Target, the ferric uptake regulation protein from a Verrucomicrobiota bacterium: MLPELERFIGKRPVRRAVVEAALAATGVFSAEELHALTRRRQPTIGRATIYRTLRLLCDQKIFREILLNNGARVFQRADESKTVLWICEDCSTIHPFPTDEISVTLRKLGEKIGIRAAEVAGEIRFRCERMRLHGACRFAGESEMPA

Starting binder: GLDAIVEEFEALAEALARSPAPNADRAVDALIRLFPSVLYHVVSRSDLPEAEVNRVFRSYDRIKERHRRRVARRARRRRR

The two are predicted to dock like this:
């Protein structure tokens, strides 16, 4: 556990449960998914605690929030390198884009024109062939957000 | 406050659920995704009592479950 996280948690067992669930989440997750994950160990935890804890984690830049074009709000670790997201328009699943080269290329372009990029992030929206042909998204069940 | 937001959300979700429009279910799905995003913005920036927040989310959870069951019923009918 990073020292800044231990300082954030202090002697607050509920904060610890939320942080541990957030670190165990893979990729990108919503506040509702974090609530569900945390409830597996803390069945009485409320949404107010989840939402306020997430806000504090983002304020300290341990996590970041992403407001997607479809209105959903999701979260990922601030040190996550997969900040360009593929979003299926049919089932709304989010696939982390394995294209660190795109992010690096954009930063290199910024340097060539005298701009230092603070962050590179984005969405690529797609429709899977299976949904159009079979009524079900091909990628459902793969890269799905936790719980 | 939050009660007014939930009342408007519920009214819209029920109106869409009764609509014969072909995209009504997807519109309700969108509202269900949007509502927690709005509540995150409000709740995380406020001192609202946890009991008040819990009451609001009980209403949201009820609406979400009702929609899930409605969609499942329609899907079973279409399989015939």
């Amino acid at each position: 556990m990073l020292p800044e996280l231990e300082r954030f948690i202090g002697k607050r067992p509920v904060r610890r449960a939320v942080v541990e669930a957030a670190l165990a989440a893979t990729g990108v997750f919503s506040a509702e998914e974090l609530h569900a994950l945390t409830r597996r160990r803390q069945p009485t935890i409320g949404r107010a605690t989840i939402y306020r804890t997430l806000r504090l984690l983002c304020d300290q830049k341990i996590f970041r929030e992403i407001l997607l074009n479809n209105g959903a709000r999701v979260f990922q670790r601030a040190d996550e390198s997969k900040t360009v997201l593929w979003i299926c328009e049919d089932c709304s699943t989010i696939h982390p884009f394995p294209t660190d080269e795109i992010s690096v290329t954009l930063r290199k372009l910024g340097e060539k024109i005298g701009i230092r990029a603070a962050e590179v992030a984005g969405e690529i929206r797609f429709r899977c062939e299976r949904m159009r042909l079979h009524g079900a998204c091909r990628f459902a069940g793969e890269s799905e957000m936790p719980a | 406050g939050l009660d007014a937001i939930v009342e408007e959300f519920e009214a819209l979700a029920e109106a869409l659920a009764r609509s014969p429009a072909p995209n009504a279910d997807r519109a309700v799905d969108a509202l269900i995704r949007l509502f927690p995003s709005v509540l995150y913005h409000v709740v995380s920036r406020s001192d609202l009592p946890e009991a008040e927040v819990n009451r609001v989310f009980r209403s949201y959870d009820r609406i979400k479950e009702r929609h899930r069951r409605r969609v499942a019923r329609r899907a079973r009918r279409r399989r015939r």

The site spans target helices carrying E32, R47, A48, Y51, R52 and R55, and target strands carrying E65, G71, A72, R73 and F75. The binder meets it with its second and third helices and the loop between them. All structures and outcomes here come from computation, not experiment. Each mutant is compared with the baseline, the best design so far, and residues belong to the binder unless assigned to the target.

Q: Should S44D and R45V go into the affinity-maturation round?

A: No; they are predicted to undermine binding. On helix 2, D44 forms a salt bridge with target R55, and V45 removes a positive charge beside it. That sounds favorable, but position 44 stops packing against target Y51, Y40 leaves target R55, and S37 loses hydrogen bonds with target R73. These losses may outweigh the better charge match.

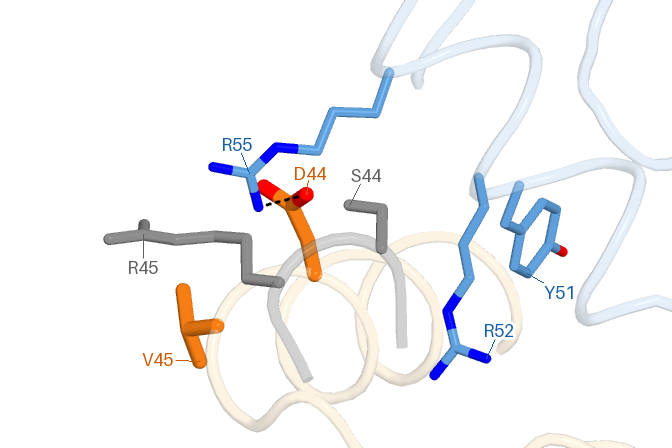
S44D and R45V near target Y51, R52 and R55, with old side chains gray, new ones orange and target residues blue. Throughout, dashed lines are the polar contacts of just the one model drawn; only those that persist from model to model count as bonds in the text.

Q: If R33N and E50L went into the binder, would the complex be more or less stable?

A: Less stable, by prediction. R33 on helix 2 and E50 on helix 3 only graze the target, yet the mutant has no reliable modelled placement. Such faint contacts do not explain the result.

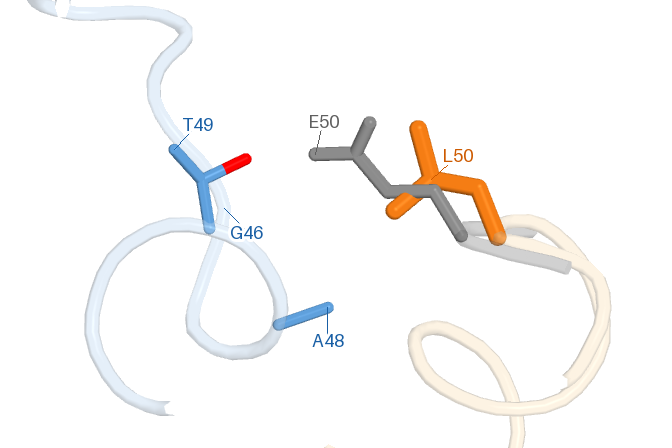
E50L with target G46, A48 and T49.

Q: Do S44N and E50R weaken or strengthen the binder's grip?

A: They weaken the predicted grip. N44 keeps contact with target R55 but loses target Y51, while R50 settles against target A48. Another positive charge may be unwelcome on this arginine-rich surface, though neither substitution is tested alone.

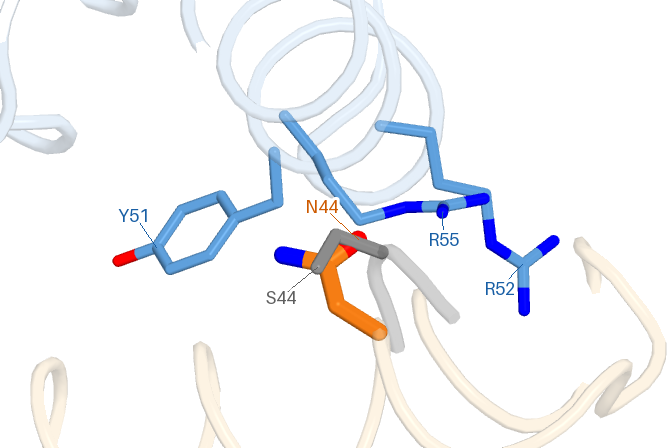
S44N with target Y51, R52 and R55.

Q: Are A27R and A30R worth taking forward?

A: Yes; they are expected to boost binding, and both join the baseline. Neither helix 2 position holds a steady target contact before or after. L34 gains packing against target A72, and D61 no longer sits near the like charge of target E32, so any benefit seems indirect.

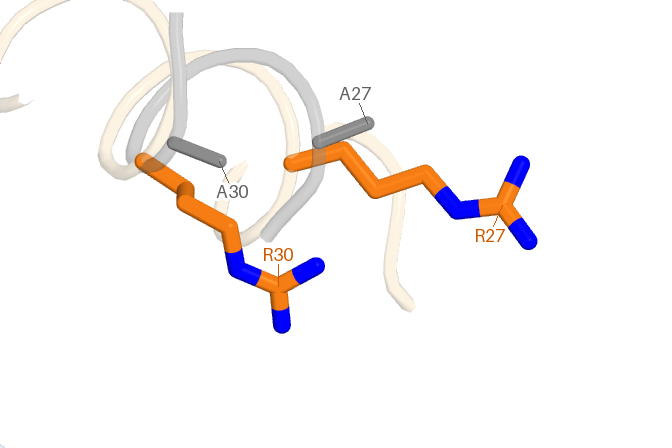
A27R and A30R, with no target residue close enough to draw.

Q: How stable would the complex be with V53L and Y60I?

A: Much less stable in the model. On helix 3, L53 rests against target A48 as valine does, while I60 loses tyrosine's light touch on target E32 and R47. L34, P36 and V43 also lose contacts, suggesting that the changes disturb how helix 2 sits.

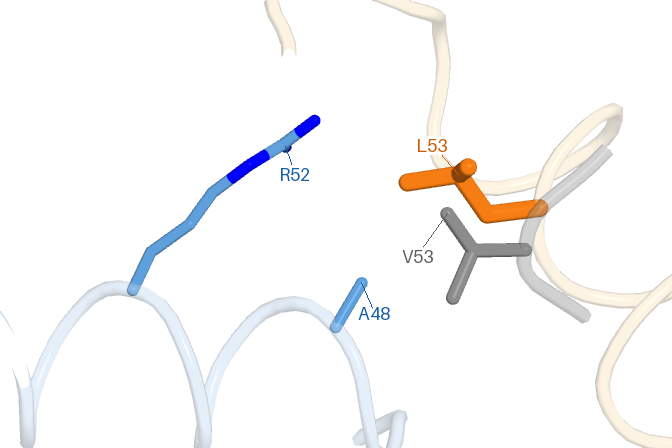
V53L with target A48 and R52.

Q: What do L34Y and L39F do to the grip?

A: They are predicted to weaken it. L34 on helix 2 lies against target N70, G71 and A72, whereas tyrosine keeps only the glycine. F39, like leucine, merely brushes target Y51. The larger ring at 34 may fit this turn poorly.

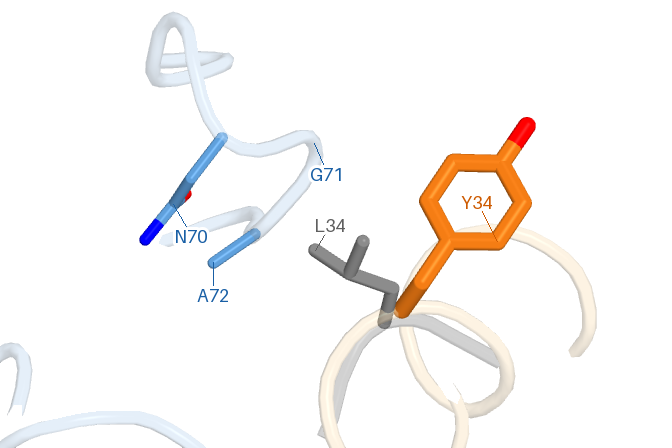
L34Y with target N70, G71 and A72.

Q: Should Y40N and F57N go into affinity maturation?

A: No; predicted binding falls sharply. Y40 on helix 2 packs against target Y51, R55, R73 and F75, and F57 on helix 3 against target R47 and Y51. With both rings replaced by small polar groups, no dependable pose emerges, plausibly because too much packing surface disappears.

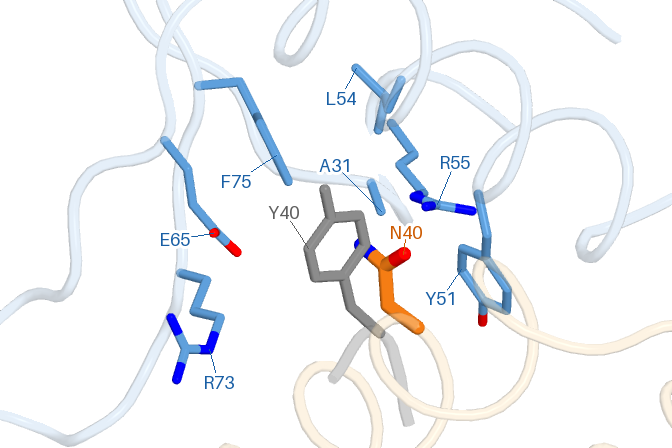
Y40N with target A31, Y51, L54, R55, E65, R73 and F75.

Q: Would S37Q and Y40K make the complex more or less stable?

A: Less stable, as computed. S37 on helix 2 hydrogen-bonds with target R73 and the backbone of target G71; glutamine only leans on that arginine. K40 keeps target Y51 and forms a salt bridge with target E32, but the binder shifts. The new charge pair apparently cannot replace the lost bonds and ring packing.

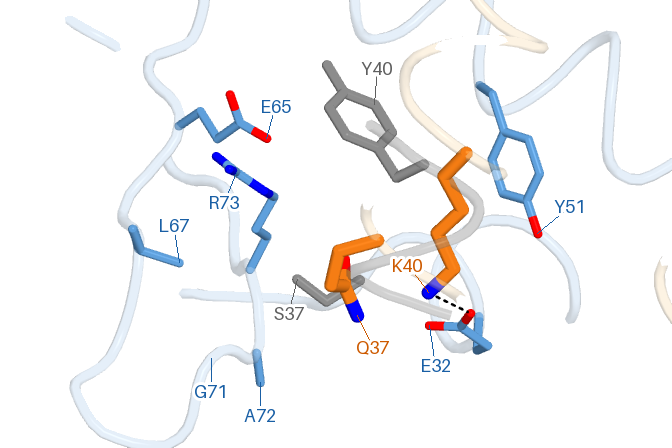
S37Q and Y40K with target E32, Y51, E65, L67, G71, A72 and R73.

Q: Do R33K and Y40N tighten or loosen the grip?

A: They loosen it in the prediction. K33 loses arginine's glancing contact with target C91 and S92, and N40 retains only target Y51 among tyrosine's partners. S37 also rearranges its hydrogen bonds. The lost ring is the likelier cause, since it makes the more extensive contact.

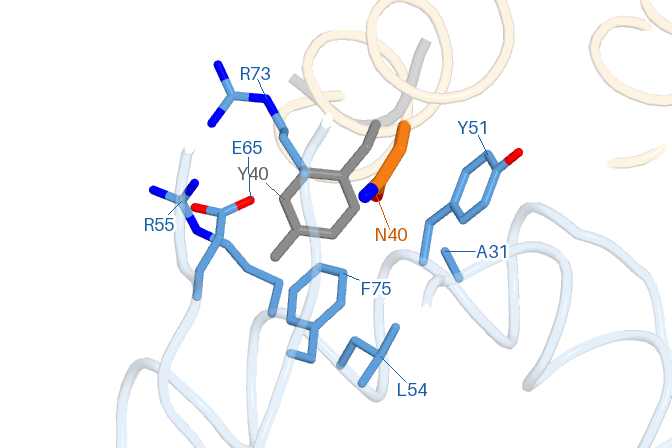
Y40N with target A31, Y51, L54, R55, E65, R73 and F75.

Q: Do Y40S and F57M belong in the next design?

A: No; they are expected to impair binding. S40 reaches only target Y51, and M57 keeps target R47 while losing that tyrosine. The salt bridge from D61 to target R47 also goes. Serine is probably too short to span the patch that Y40 covers.

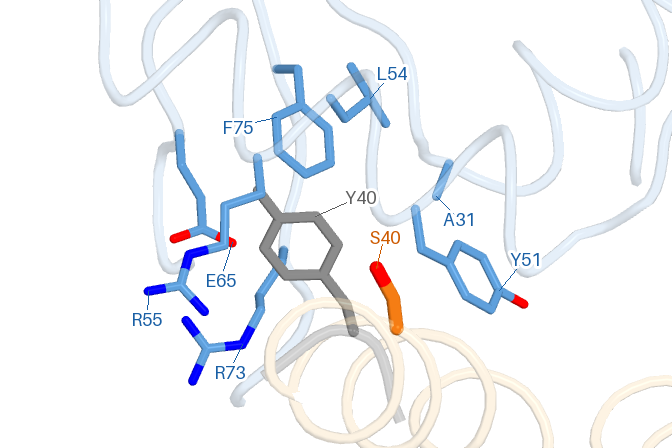
Y40S with target A31, Y51, L54, R55, E65, R73 and F75.

Q: With Y40S and S46T, is the complex more or less stable?

A: The model makes it less stable. In the loop, T46 preserves serine's backbone hydrogen bond to target R52. S40 again gives up target R55, R73 and F75, and S37 loses its bond to target G71, which points toward position 40.

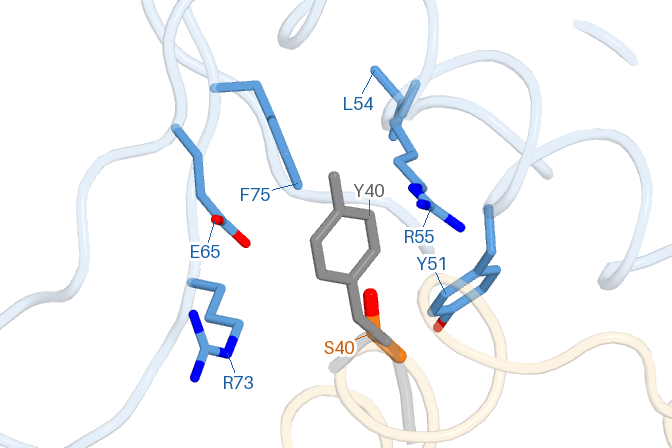
Y40S with target Y51, L54, R55, E65, R73 and F75.

Q: How do Y40L and L48Y affect the grip?

A: They greatly weaken the predicted grip. L40 keeps target Y51, R55 and F75 but misses target R73, and Y48 retains the loop's backbone bond to target R52. L34, P36 and S37 lose contacts. Leucine may be an inadequate substitute for the ring, though the bulkier loop residue could also contribute.

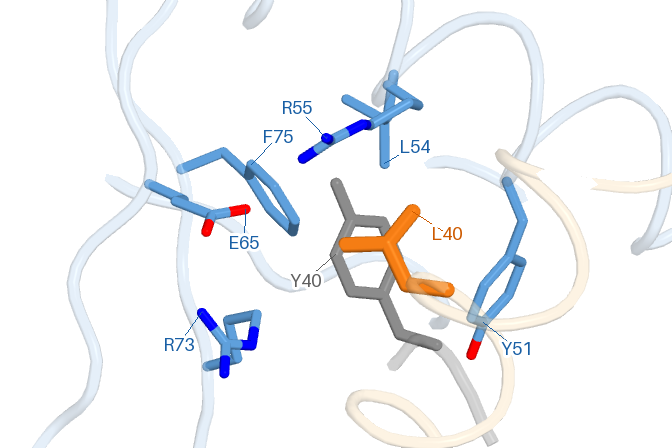
Y40L with target Y51, L54, R55, E65, R73 and F75.

Q: Should Y40V and V53I be adopted?

A: No; modelled binding is far poorer. V40 touches target Y51 and R73 but loses target R55 and F75, while I53 still meets target A48. Hydrophobicity alone seems insufficient at 40, and extra bulk at 53 may add to the cost.

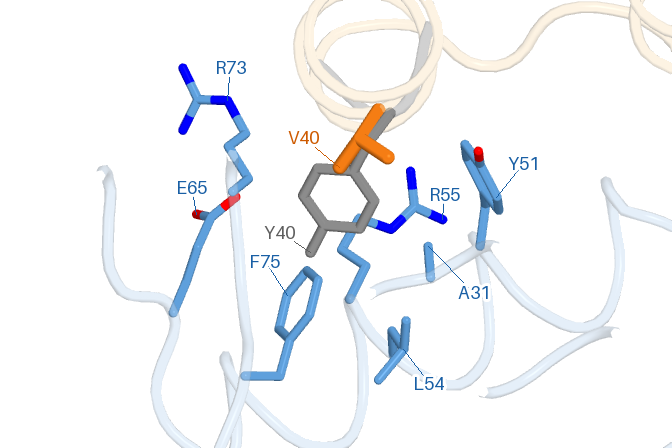
Y40V with target A31, Y51, L54, R55, E65, R73 and F75.

Q: What happens to the stability of the complex with S37N and Y40S?

A: It is predicted to drop steeply. N37 keeps the hydrogen bond to target G71 but loses those to target R73, and S40 touches only target Y51. Both positions normally engage that arginine, so changing them together may loosen the hold on the target's strands.

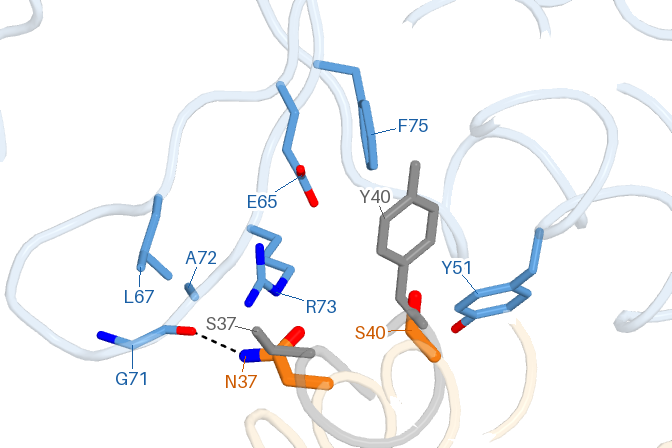
S37N and Y40S with target Y51, E65, L67, G71, A72, R73 and F75.

Q: Do R33E and F57N weaken or strengthen the grip?

A: Neither; the predicted grip is essentially unchanged, and the baseline stays. E33 remains peripheral. N57 keeps target R47 but loses target Y51, which L39 now packs against, perhaps compensating. This tolerance suggests that Y40N drives much of the loss in the earlier Y40N and F57N mutant.

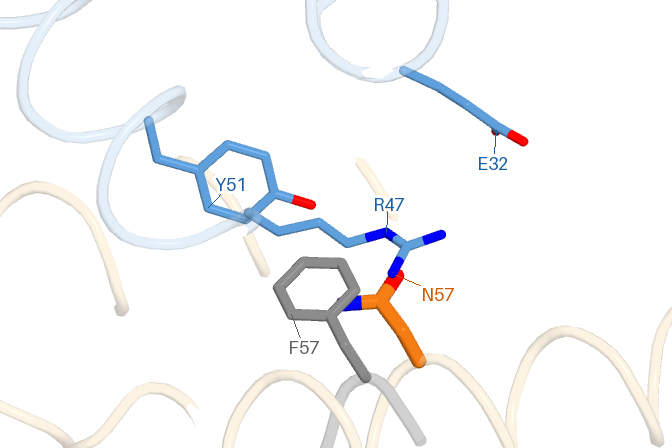
F57N with target E32, R47 and Y51.

Q: Should Y40I and V43E enter the maturation round?

A: No; they are predicted to damage binding severely. Y40 and its helix 2 neighbor V43 both pack against target Y51, and the mutant cannot be placed with confidence. Removing the ring while putting a charge into a nonpolar contact may be too disruptive.

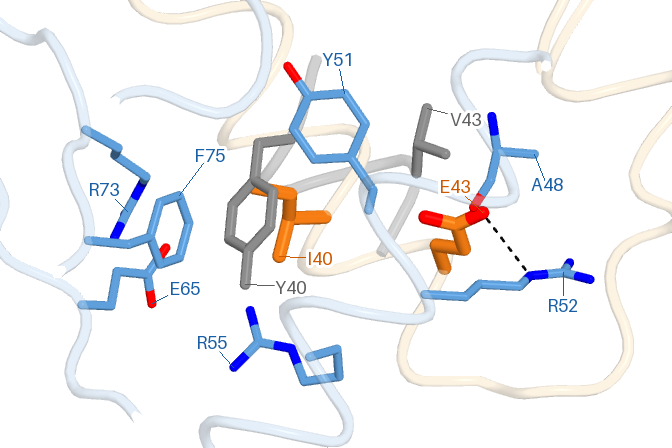
Y40I and V43E with target A48, Y51, R52, R55, E65, R73 and F75.

Q: Would S44T and E50D leave the complex more or less stable?

A: More stable, by prediction, so both enter the baseline. T44 keeps serine's packing against target R55, though not its backbone hydrogen bond. Where E50 only skims the surface, the shorter D50 packs against target A48 and forms a salt bridge with target R52. N54 gains hydrogen bonds to the backbone of target R47 and A48. These gains plausibly outweigh the bonds that V43 and S46 lose to target R52, but neither substitution can take sole credit.

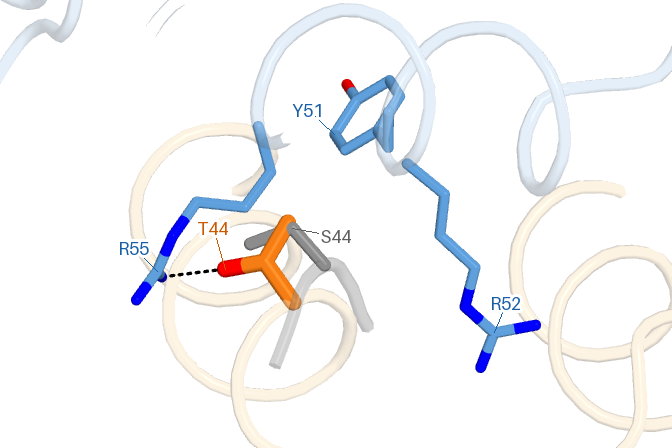
S44T with target Y51, R52 and R55.

Q: What is the effect of D50E and F57M on the grip?

A: The computed grip is about the same, so neither is kept. E50 trades the salt bridge with target R52 for a hydrogen bond to target T49. M57 loses target Y51, but L39 and V43 pick it up. The exchanges may balance, and the salt bridge appears dispensable here.

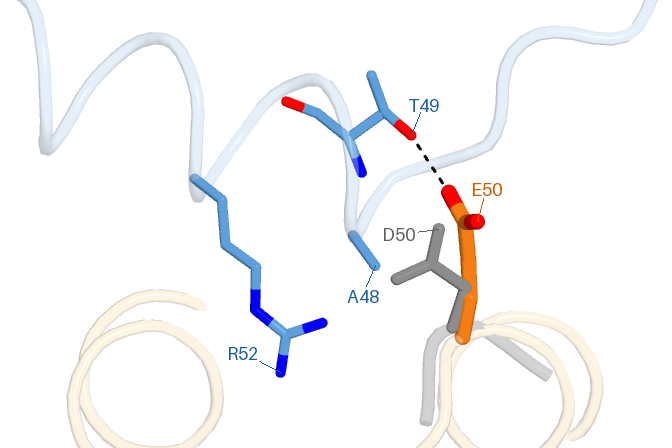
D50E with target A48, T49 and R52.

Q: Should R33N and F57M go into affinity maturation?

A: Optional; predicted binding is about equal, and the baseline stands. N33 drops arginine's hydrogen bond to target S92. M57 again keeps only target R47, while L39, V43 and V53 move against target Y51. The tolerance of R33N hints that E50L is the more harmful half of their earlier pairing, although the baseline has since changed.

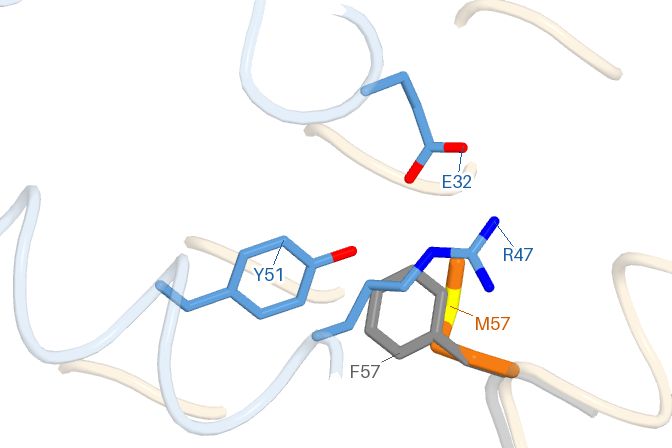
F57M with target E32, R47 and Y51.

The best design carries A27R, A30R, S44T and E50D, and is predicted to bind far better than the start, with a confidently modelled interface.

Final binder: GLDAIVEEFEALAEALARSPAPNADRRVDRLIRLFPSVLYHVVTRSDLPDAEVNRVFRSYDRIKERHRRRVARRARRRRR

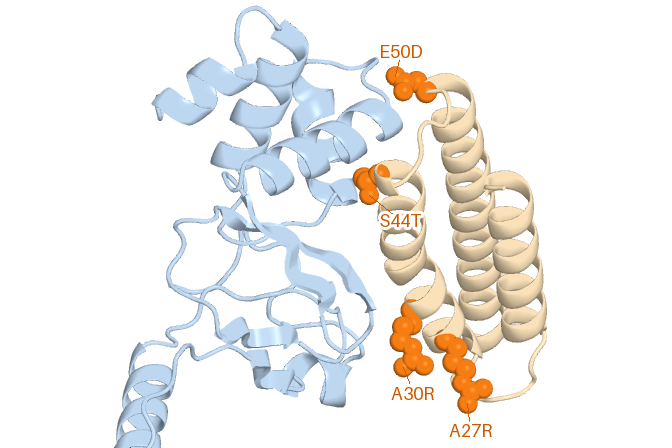
The whole final complex, with the target pale blue, the binder pale orange and side chains that differ from the start as orange spheres.

The predictions favor, above all, tyrosine at binder position 40, against target Y51, R73 and F75. Every mutant replacing it fares worse, whether the newcomer is polar, charged or aliphatic, though each also carries a second substitution. Beside it, they favor a small serine at 37, hydrogen-bonding with target G71 and R73, and leucine at 34 against the target's turn.

Along the target's helices, they favor compact valines at 43 and 53, threonine at 44 against target R55, and an acidic residue at 50 near target A48 and R52. Arginines at 27 and 30 appear to help as a pair without steady contact. Positions 33 and 57 are more forgiving. The changes to avoid, judging from paired substitutions, are losing the ring at 40, enlarging 34, 37, 48 or 53, charging 43, and putting leucine or arginine at 50.